# Fitting a minibinder to a split barrel domain

Our site is marked by a serine on one of the target's strands, which offers both its hydroxyl and its backbone for hydrogen bonding. The target is a general stress protein from the Terrabacteria group, with an FMN-binding split barrel domain.

Here is the target: MTVANHQTAHQEAVETVRKLIKGIEIAMLTTVTKEGLVSRPMKTQEVEFDGDLWFLTKEETDKYSQLKDHPHVNVSYVGDSYVSVRGTAEVVNDREKIKQFWNAAYAKFLHTTSDDPNLVLIKVKAEAAEYWETGNLVKVIKRMFSQLTGKETEAELNKTVKF

And here is our starting binder, 85 residues with three helices: GDDDDDDFSDEEYELLFDANKMLQIAFFAAYKEGGGLSEDEIAKKALDFALENVDDEEMRKMLKKVFENDHDSWSELYELLIDAQ

Here is the predicted structure of the unmutated complex.
Amino acid sequence: MTVANHQTAHQEAVETVRKLIKGIEIAMLTTVTKEGLVSRPMKTQEVEFDGDLWFLTKEETDKYSQLKDHPHVNVSYVGDSYVSVRGTAEVVNDREKIKQFWNAAYAKFLHTTSDDPNLVLIKVKAEAAEYWETGNLVKVIKRMFSQLTGKETEAELNKTVKF
Amino acid sequence: GDDDDDDFSDEEYELLFDANKMLQIAFFAAYKEGGGLSEDEIAKKALDFALENVDDEEMRKMLKKVFENDHDSWSELYELLIDAQ
């Protein structure tokens, strides 16, 4: 049954990434602009990853307005290992969901209060992830760069899942 | 707003994402090794490390472009990582 196999593979991908990002409180969101890529740190949600990533943030200067034209994004997690998630993002203006996400950590991170009208959610639907498990990050980076230049034939150090 | 100079090809965006991934990992590695360095010093070490390990001129161009556009975000990341310790 092809449908049942897709559900199982999807659930395994979600569980894999959930374990890798558990406890990591800050992620880097990278978005596309006319000038190239722009990244910023984002406070991670406490709700377990289920295939969608949610980021509560302030949109005071229209910095996410380009998501309508360029929704492809990357989300990176930096902990004991490195995790890179690619997906598509949208701005979600849902005041009830914003209140459900709100806690004291967001007050500290965003320097504001829960009723700030500039608060929005960024929803990222995960499409694929790459990850490099624990080890010497310097060796991982050197091998990654060498693989991109074609200088080494060693096995890949990253693993890839699709959602 | 359509500007003539704002278009990257799909292939160029893929290279930018690859360059960004490399720099973020290099930045983390420099942070782990560079105790006592300022945020700007860590950022420069990350770029230098990436450039030392990449010979392809198009990728080197993309690494510099990502660094110039985005290195301040890595300083924000460092402040948050330091506070979490």
């Amino acid at each position: 049954m092809t449908v049942a196999n897709h559900q199982t593979a999807h659930q395994e991908a979600v569980e894999t990434v959930r374990k890798l990002i558990k406890g990591i409180e800050i992620a880097m969101l990278t978005t596309v602009t006319k000038e190239g890529l722009v990244s910023r740190p984002m406070k991670t949600q406490e709700v377990e990853f289920d295939g969608d990533l949610w980021f509560l943030t302030k949109e005071e200067t229209d910095k996410y307005s380009q998501l309508k034209d360029h929704p492809h994004v990357n989300v990176s997690y930096v902990g004991d290992s490195y995790v890179s998630v690619r997906g598509t993002a949208e701005v979600v203006n849902d005041r009830e969901k914003i209140k459900q996400f709100w806690n004291a950590a967001y007050a500290k991170f965003l320097h504001t209060t829960s009723d700030d009208p500039n608060l929005v959610l960024i929803k990222v639907k995960a499409e694929a992830a790459e990850y490099w498990e624990t080890g010497n990050l310097v060796k991982v980076i050197k091998r990654m760069f060498s693989q991109l230049t074609g200088k080494e034939t060693e096995a890949e150090l990253n693993k890839t899942v699709k959602f | 707003g359509d500007d003539d100079d704002d278009d990257f090809s799909d292939e160029e965006y893929e290279l930018l994402f690859d360059a960004n991934k490399m720099l973020q990992i290099a930045f983390f590695a420099a942070y782990k090794e560079g105790g006592g360095l300022s945020e700007d010093e860590i950022a420069k070490k990350a770029l230098d490390f990436a450039l030392e390990n990449v010979d392809d001129e198009e990728m080197r161009k993309m690494l510099k472009k990502v660094f110039e556009n985005d290195h301040d975000s890595w300083s924000e990341l460092y402040e948050l990582l330091i506070d979490a310790q």

All the structures are predicted, and every verdict on binding is computed from them, not measured. Each step makes changes to the binder and is compared with the parent, the best design so far.

## Along the strands of the barrel

We begin with D70Q+S73H, in helix 3. The binder's Asp70 hydrogen-bonds to the side chain and backbone of that target serine, Ser39, and its Ser73 bonds to the backbone. The variant is predicted to bind worse. Gln70 keeps those bonds, but His73 loses its own, so histidine may fit poorly here.

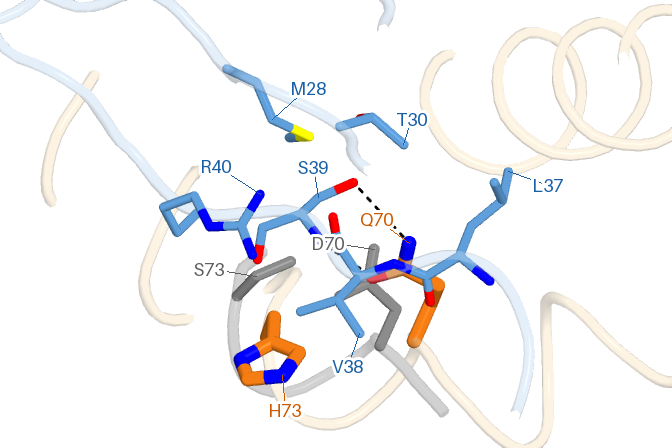
D70Q+S73H near target Val38, Ser39 and Arg40, with old side chains gray, new ones orange and target residues blue. These views use one predicted model apiece and draw its polar contacts as dashes; the text goes by what most predictions agree on, which may be fewer bonds.

Next comes L16Y+A26F, in helix 1. Leu16 rests on target Leu37, while Ala26 grazes target Ile141. Predicted affinity decreases sharply. The binder can no longer be placed reliably, so crowding by the larger rings is only a guess.

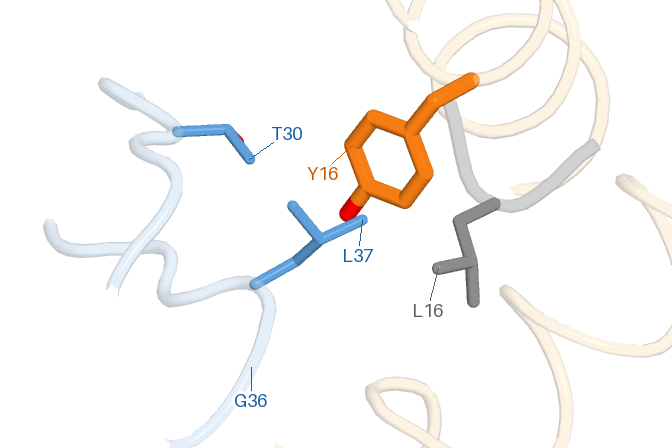
L16Y beside target Thr30, Gly36 and Leu37.

Now consider I25S+E76I. Ile25 sits among target Tyr82, Ile141 and Met144, and Glu76 lies on target Pro41. This step is computed to be unfavorable. Ile76 still meets the proline, but Ser25 reaches only Ile141, probably leaving a hydrophobic hollow underfilled.

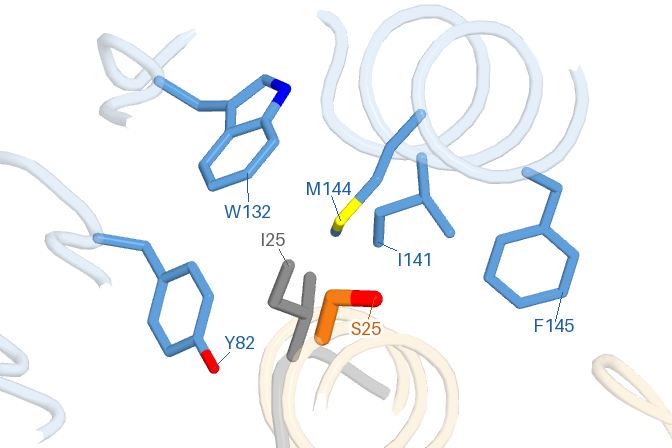
I25S with target Tyr82, Ile141 and Met144.

With F17Y+A26K, we add a hydroxyl to a ring that touches target Val32, Leu37, Val73 and Asn74, and replace the alanine near target Ile141. By the model, this design is far less likely to bind. There is no dependable structure to inspect, though Ala26 has again been enlarged, hinting at limited room.

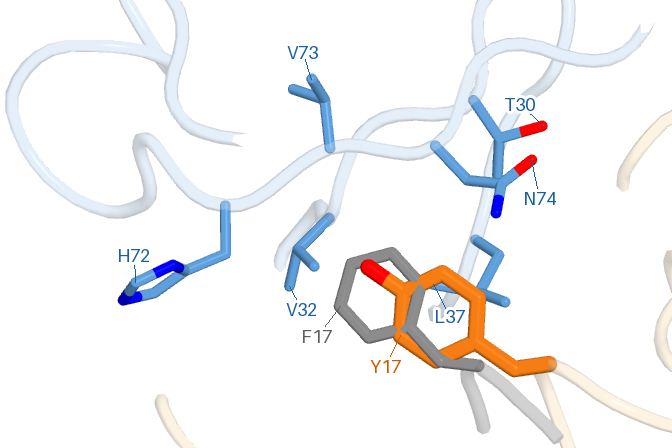
F17Y with target Val32, Leu37, Val73 and Asn74.

D6Q+F17L replaces that same ring, along with Asp6, a loop residue against target Lys34. The result is predicted to bind much more weakly. Gln6 only brushes the lysine, and Leu17 retains just target Leu37. Leucine seems too small to span this patch.

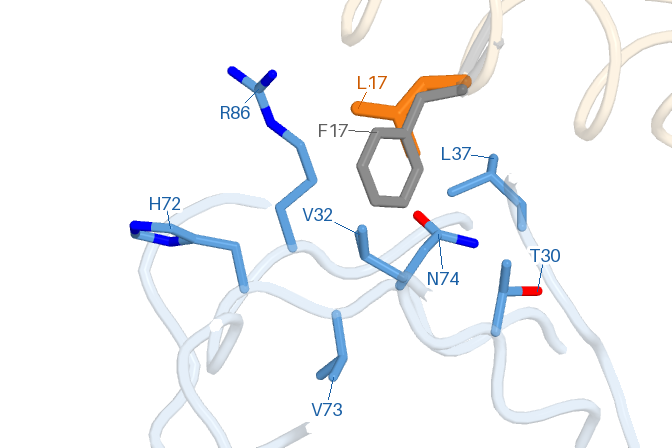
F17L amid target Val32, Leu37 and Val73.

In L16Y+E76N, we alter the side chains lying on target Leu37 and Pro41, respectively. The pair is computed to be strongly unfavorable, and no convincing arrangement emerges. Both steps containing L16Y end this way, which casts suspicion on the tyrosine without isolating it.

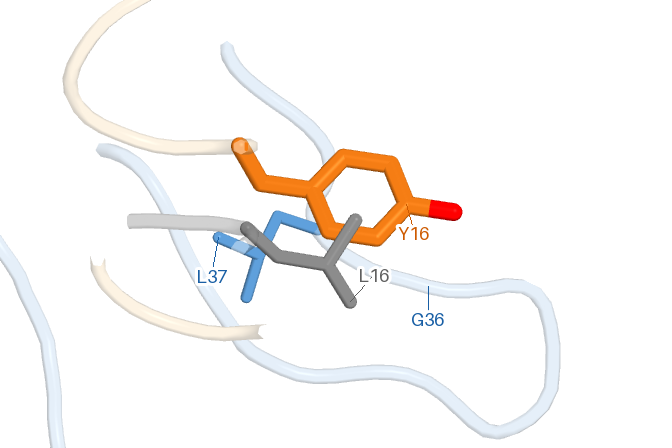
L16Y next to target Gly36 and Leu37.

What about Q24A+S73N? Gln24 hydrogen-bonds to target Thr30, Ser39, Ser76 and Tyr82, and the binder's Ser73 to the Ser39 backbone. Predicted affinity decreases greatly. Asn73 preserves the backbone bond, whereas Ala24 merely skims Tyr82, so the lost glutamine network is the likelier cause.

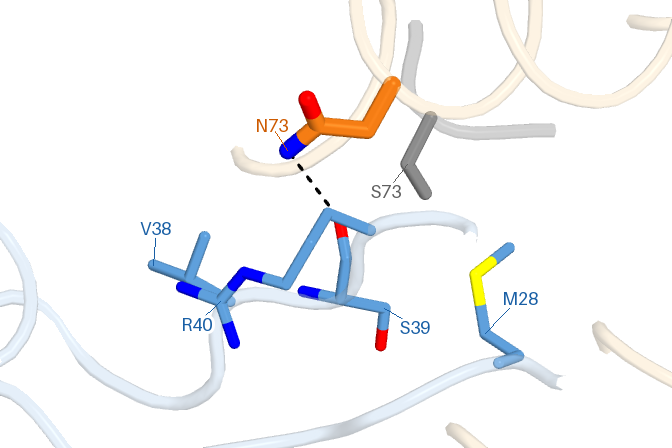
S73N near target Met28, Val38 and Ser39.

## The patch around target Met28

Our parent is still the starting design as we try F8Y+L77F. Phe8 lies against target Glu35 and Gly36, and Leu77 against target Met28. This variant is predicted to bind better, and both changes carry forward. Tyr8 touches only the glycine, while Phe77 spreads across target Ile26, Ala27, Met28 and Val78. That wider hydrophobic coverage plausibly explains the gain, although the changes are not tested separately.

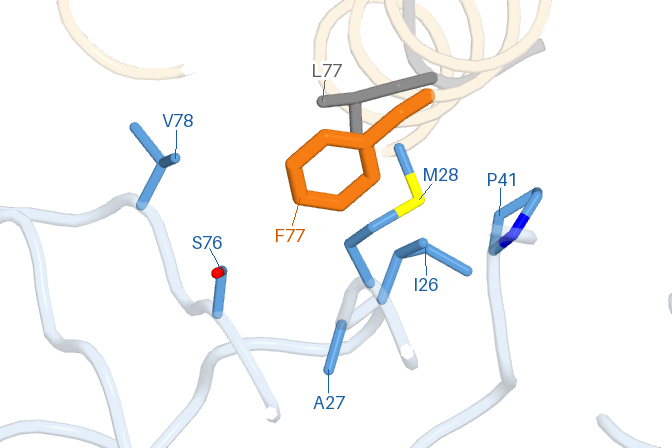
L77F with target Ile26, Ala27, Met28 and Val78.

F49M+F77A replaces the new ring together with Phe49 of helix 2, which in this parent meets target Ile141, Lys142 and Phe145. The design is predicted to bind more weakly. Met49 makes only glancing contact, and Ala77 touches just target Met28 and Pro41. Reduced packing at either site could be responsible.

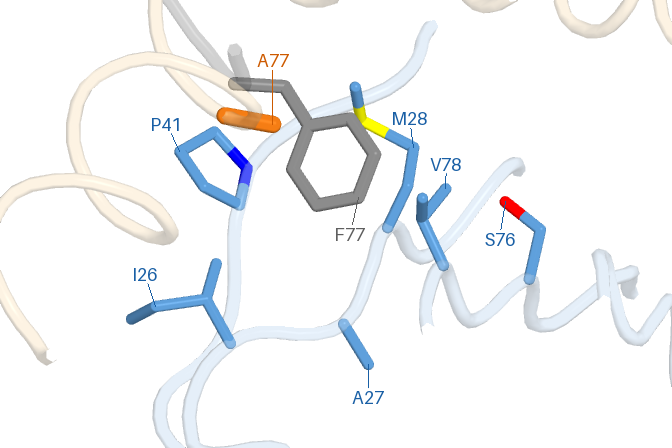
F77A with target Ile26, Met28, Pro41 and Val78.

## Either side of target Leu37

Now take F17W+D70N. Phe17 contacts target Val32, Leu37 and His72 through Asn74, while the binder's Asp70 bonds to target Ser39. Predicted affinity increases, making this our parent. Trp17 gives up target His72 and reaches Thr30. Asn70 trades the bond to the serine's side chain for one to the backbone of target Leu37, keeping its Ser39 backbone bond. The broader ring may help, as may an amide that can donate a hydrogen bond where aspartate cannot.

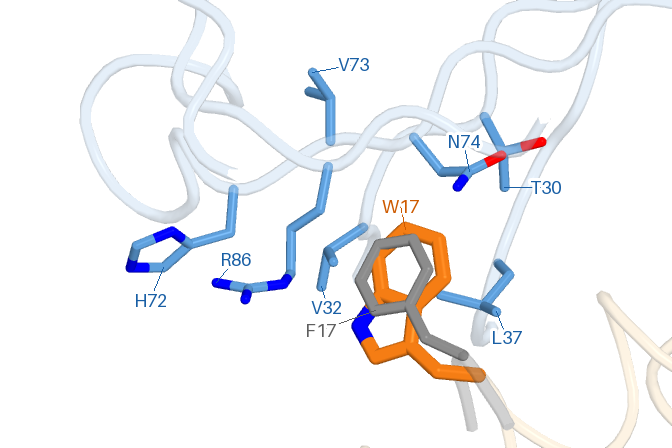
F17W among target Thr30, Val32, Leu37, Val73 and Asn74.

## Where the strands meet the target's helix

In K21N+E57P, Lys21 starts with a salt bridge to target Glu130 and a contact with target Met144, while Glu57 has no consistent partner. Predicted affinity is essentially unchanged, so the parent stays. Asn21 only skims the surface, suggesting that the bridge contributes little.

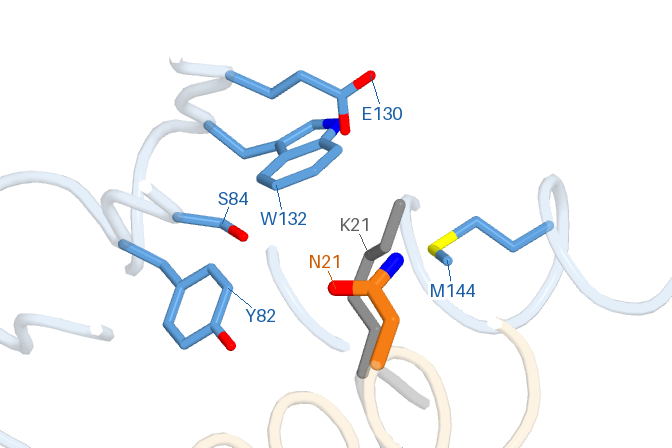
K21N near target Glu130, Trp132 and Met144.

Then comes N20H+I25M. Asn20 leans on target Leu37, and Ile25 on target Tyr82, Trp132, Ile141 and Met144. The step is computed to be neutral and is not kept. His20 bonds to target Thr30 and Ser39, and Met25 adds target Val140. However, the binder's Gln24 loses its Thr30 bond, so gains and losses may cancel.

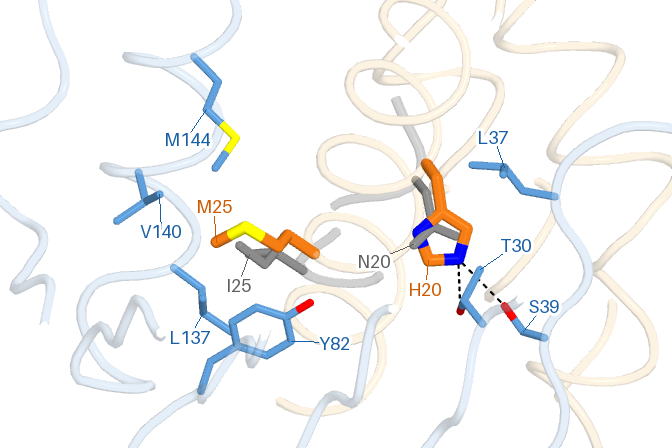
N20H+I25M with target Thr30, Ser39, Tyr82 and Val140.

D6G+N53M changes Asp6, now without a steady contact, and Asn53, at the fringe of target Lys142 and Phe145. By the model, binding is about as likely as before. Met53 settles against target Ile141 and Lys142, but the added contact brings no evident benefit, and we keep the parent.

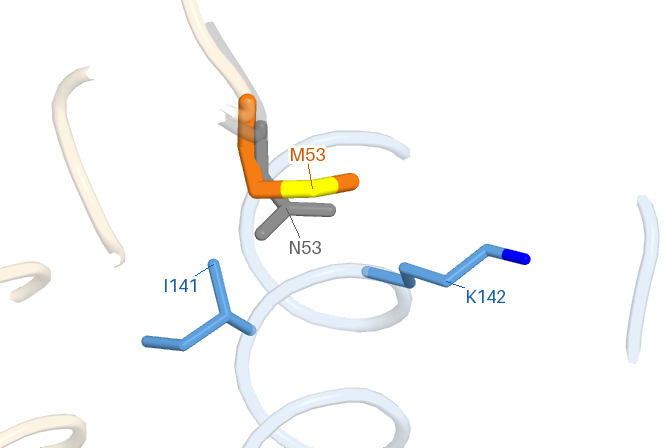
N53M beside target Ile141 and Lys142.

With K21H+F49W, we replace the bridging lysine and the phenylalanine now lying on target Val138 and Ile141. Predicted affinity holds level, and the parent stands. His21 meets target Trp132, while Trp49 keeps only Ile141. Both binder positions appear to allow some variety.

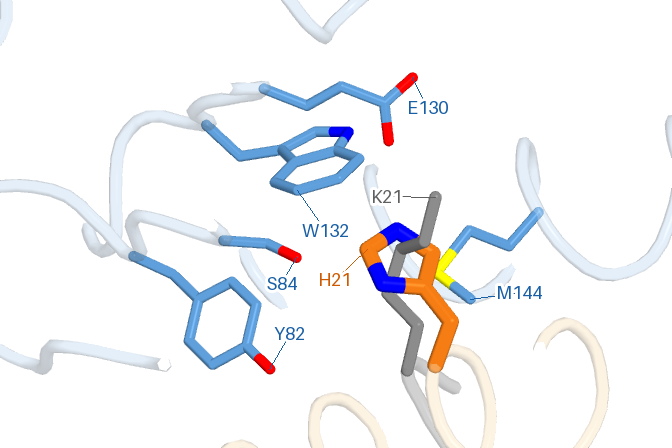
K21H near target Tyr82, Glu130 and Trp132.

## The edge around target Pro41

Consider N70G+L80I. Asn70 bonds to the target backbone, and Leu80 touches target Ile26, Pro41 and Phe109. This design is predicted to bind worse. Gly70 has no lasting contact, and Ile80 loses Phe109. Either loss could matter, and a new bond from the binder's Trp74 to target Ser39 apparently fails to compensate.

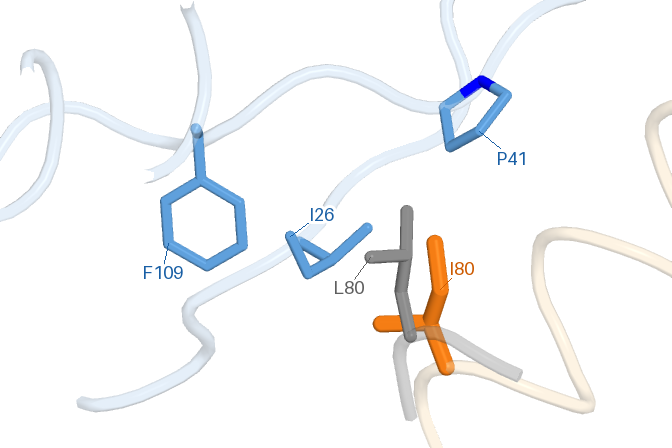
L80I with target Ile26, Pro41 and Phe109.

In K65R+E76W, the lysine grazes target Glu35 and the glutamate rests on target Pro41. The variant is predicted to bind about as well as the parent, which we retain. Both contacts persist, and the binder's Tyr78 picks up target Val78. Tryptophan finds no additional partner, perhaps explaining why its bulk adds nothing.

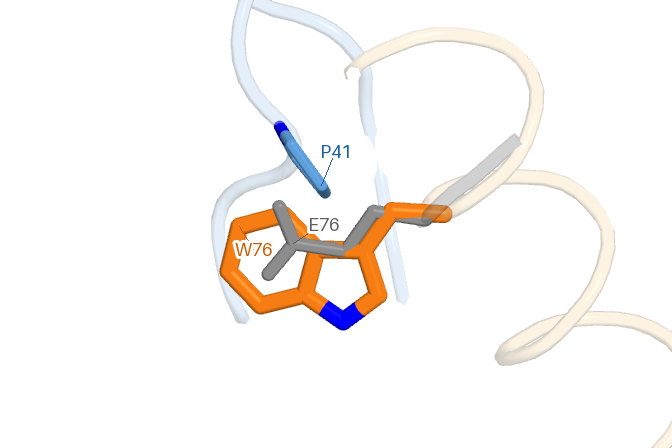
E76W beside target Pro41.

## The whole interface

The best design carries F8Y+F17W+D70N+L77F and is predicted to bind far more tightly than the start, with a confidently modelled interface.

Here is its sequence: GDDDDDDYSDEEYELLWDANKMLQIAFFAAYKEGGGLSEDEIAKKALDFALENVDDEEMRKMLKKVFENNHDSWSEFYELLIDAQ

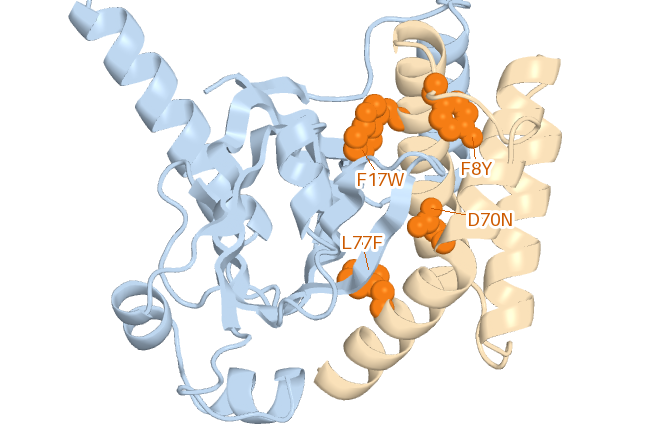
The final complex, with the target pale blue, the binder pale orange and side chains that differ from the start as orange spheres.

So what does this target want? Remembering that every change comes in a pair, the predictions favor broad aromatic residues at two binder positions: tryptophan at 17, over target Val32 and Leu37, and phenylalanine at 77, around target Met28. They also favor amides, with Gln24 among the target's hydroxyls and Asn70 along its backbone, supported by Ser73. Hydrophobic side chains complete the binder's face: leucine at 16 and 80, and isoleucine or methionine at 25.

Binder positions 21 and 53 look more forgiving. The predictions argue against shrinking 17, 24, 25, 70 or 77, and for caution with tyrosine at 16, histidine at 73 or a large residue at 26.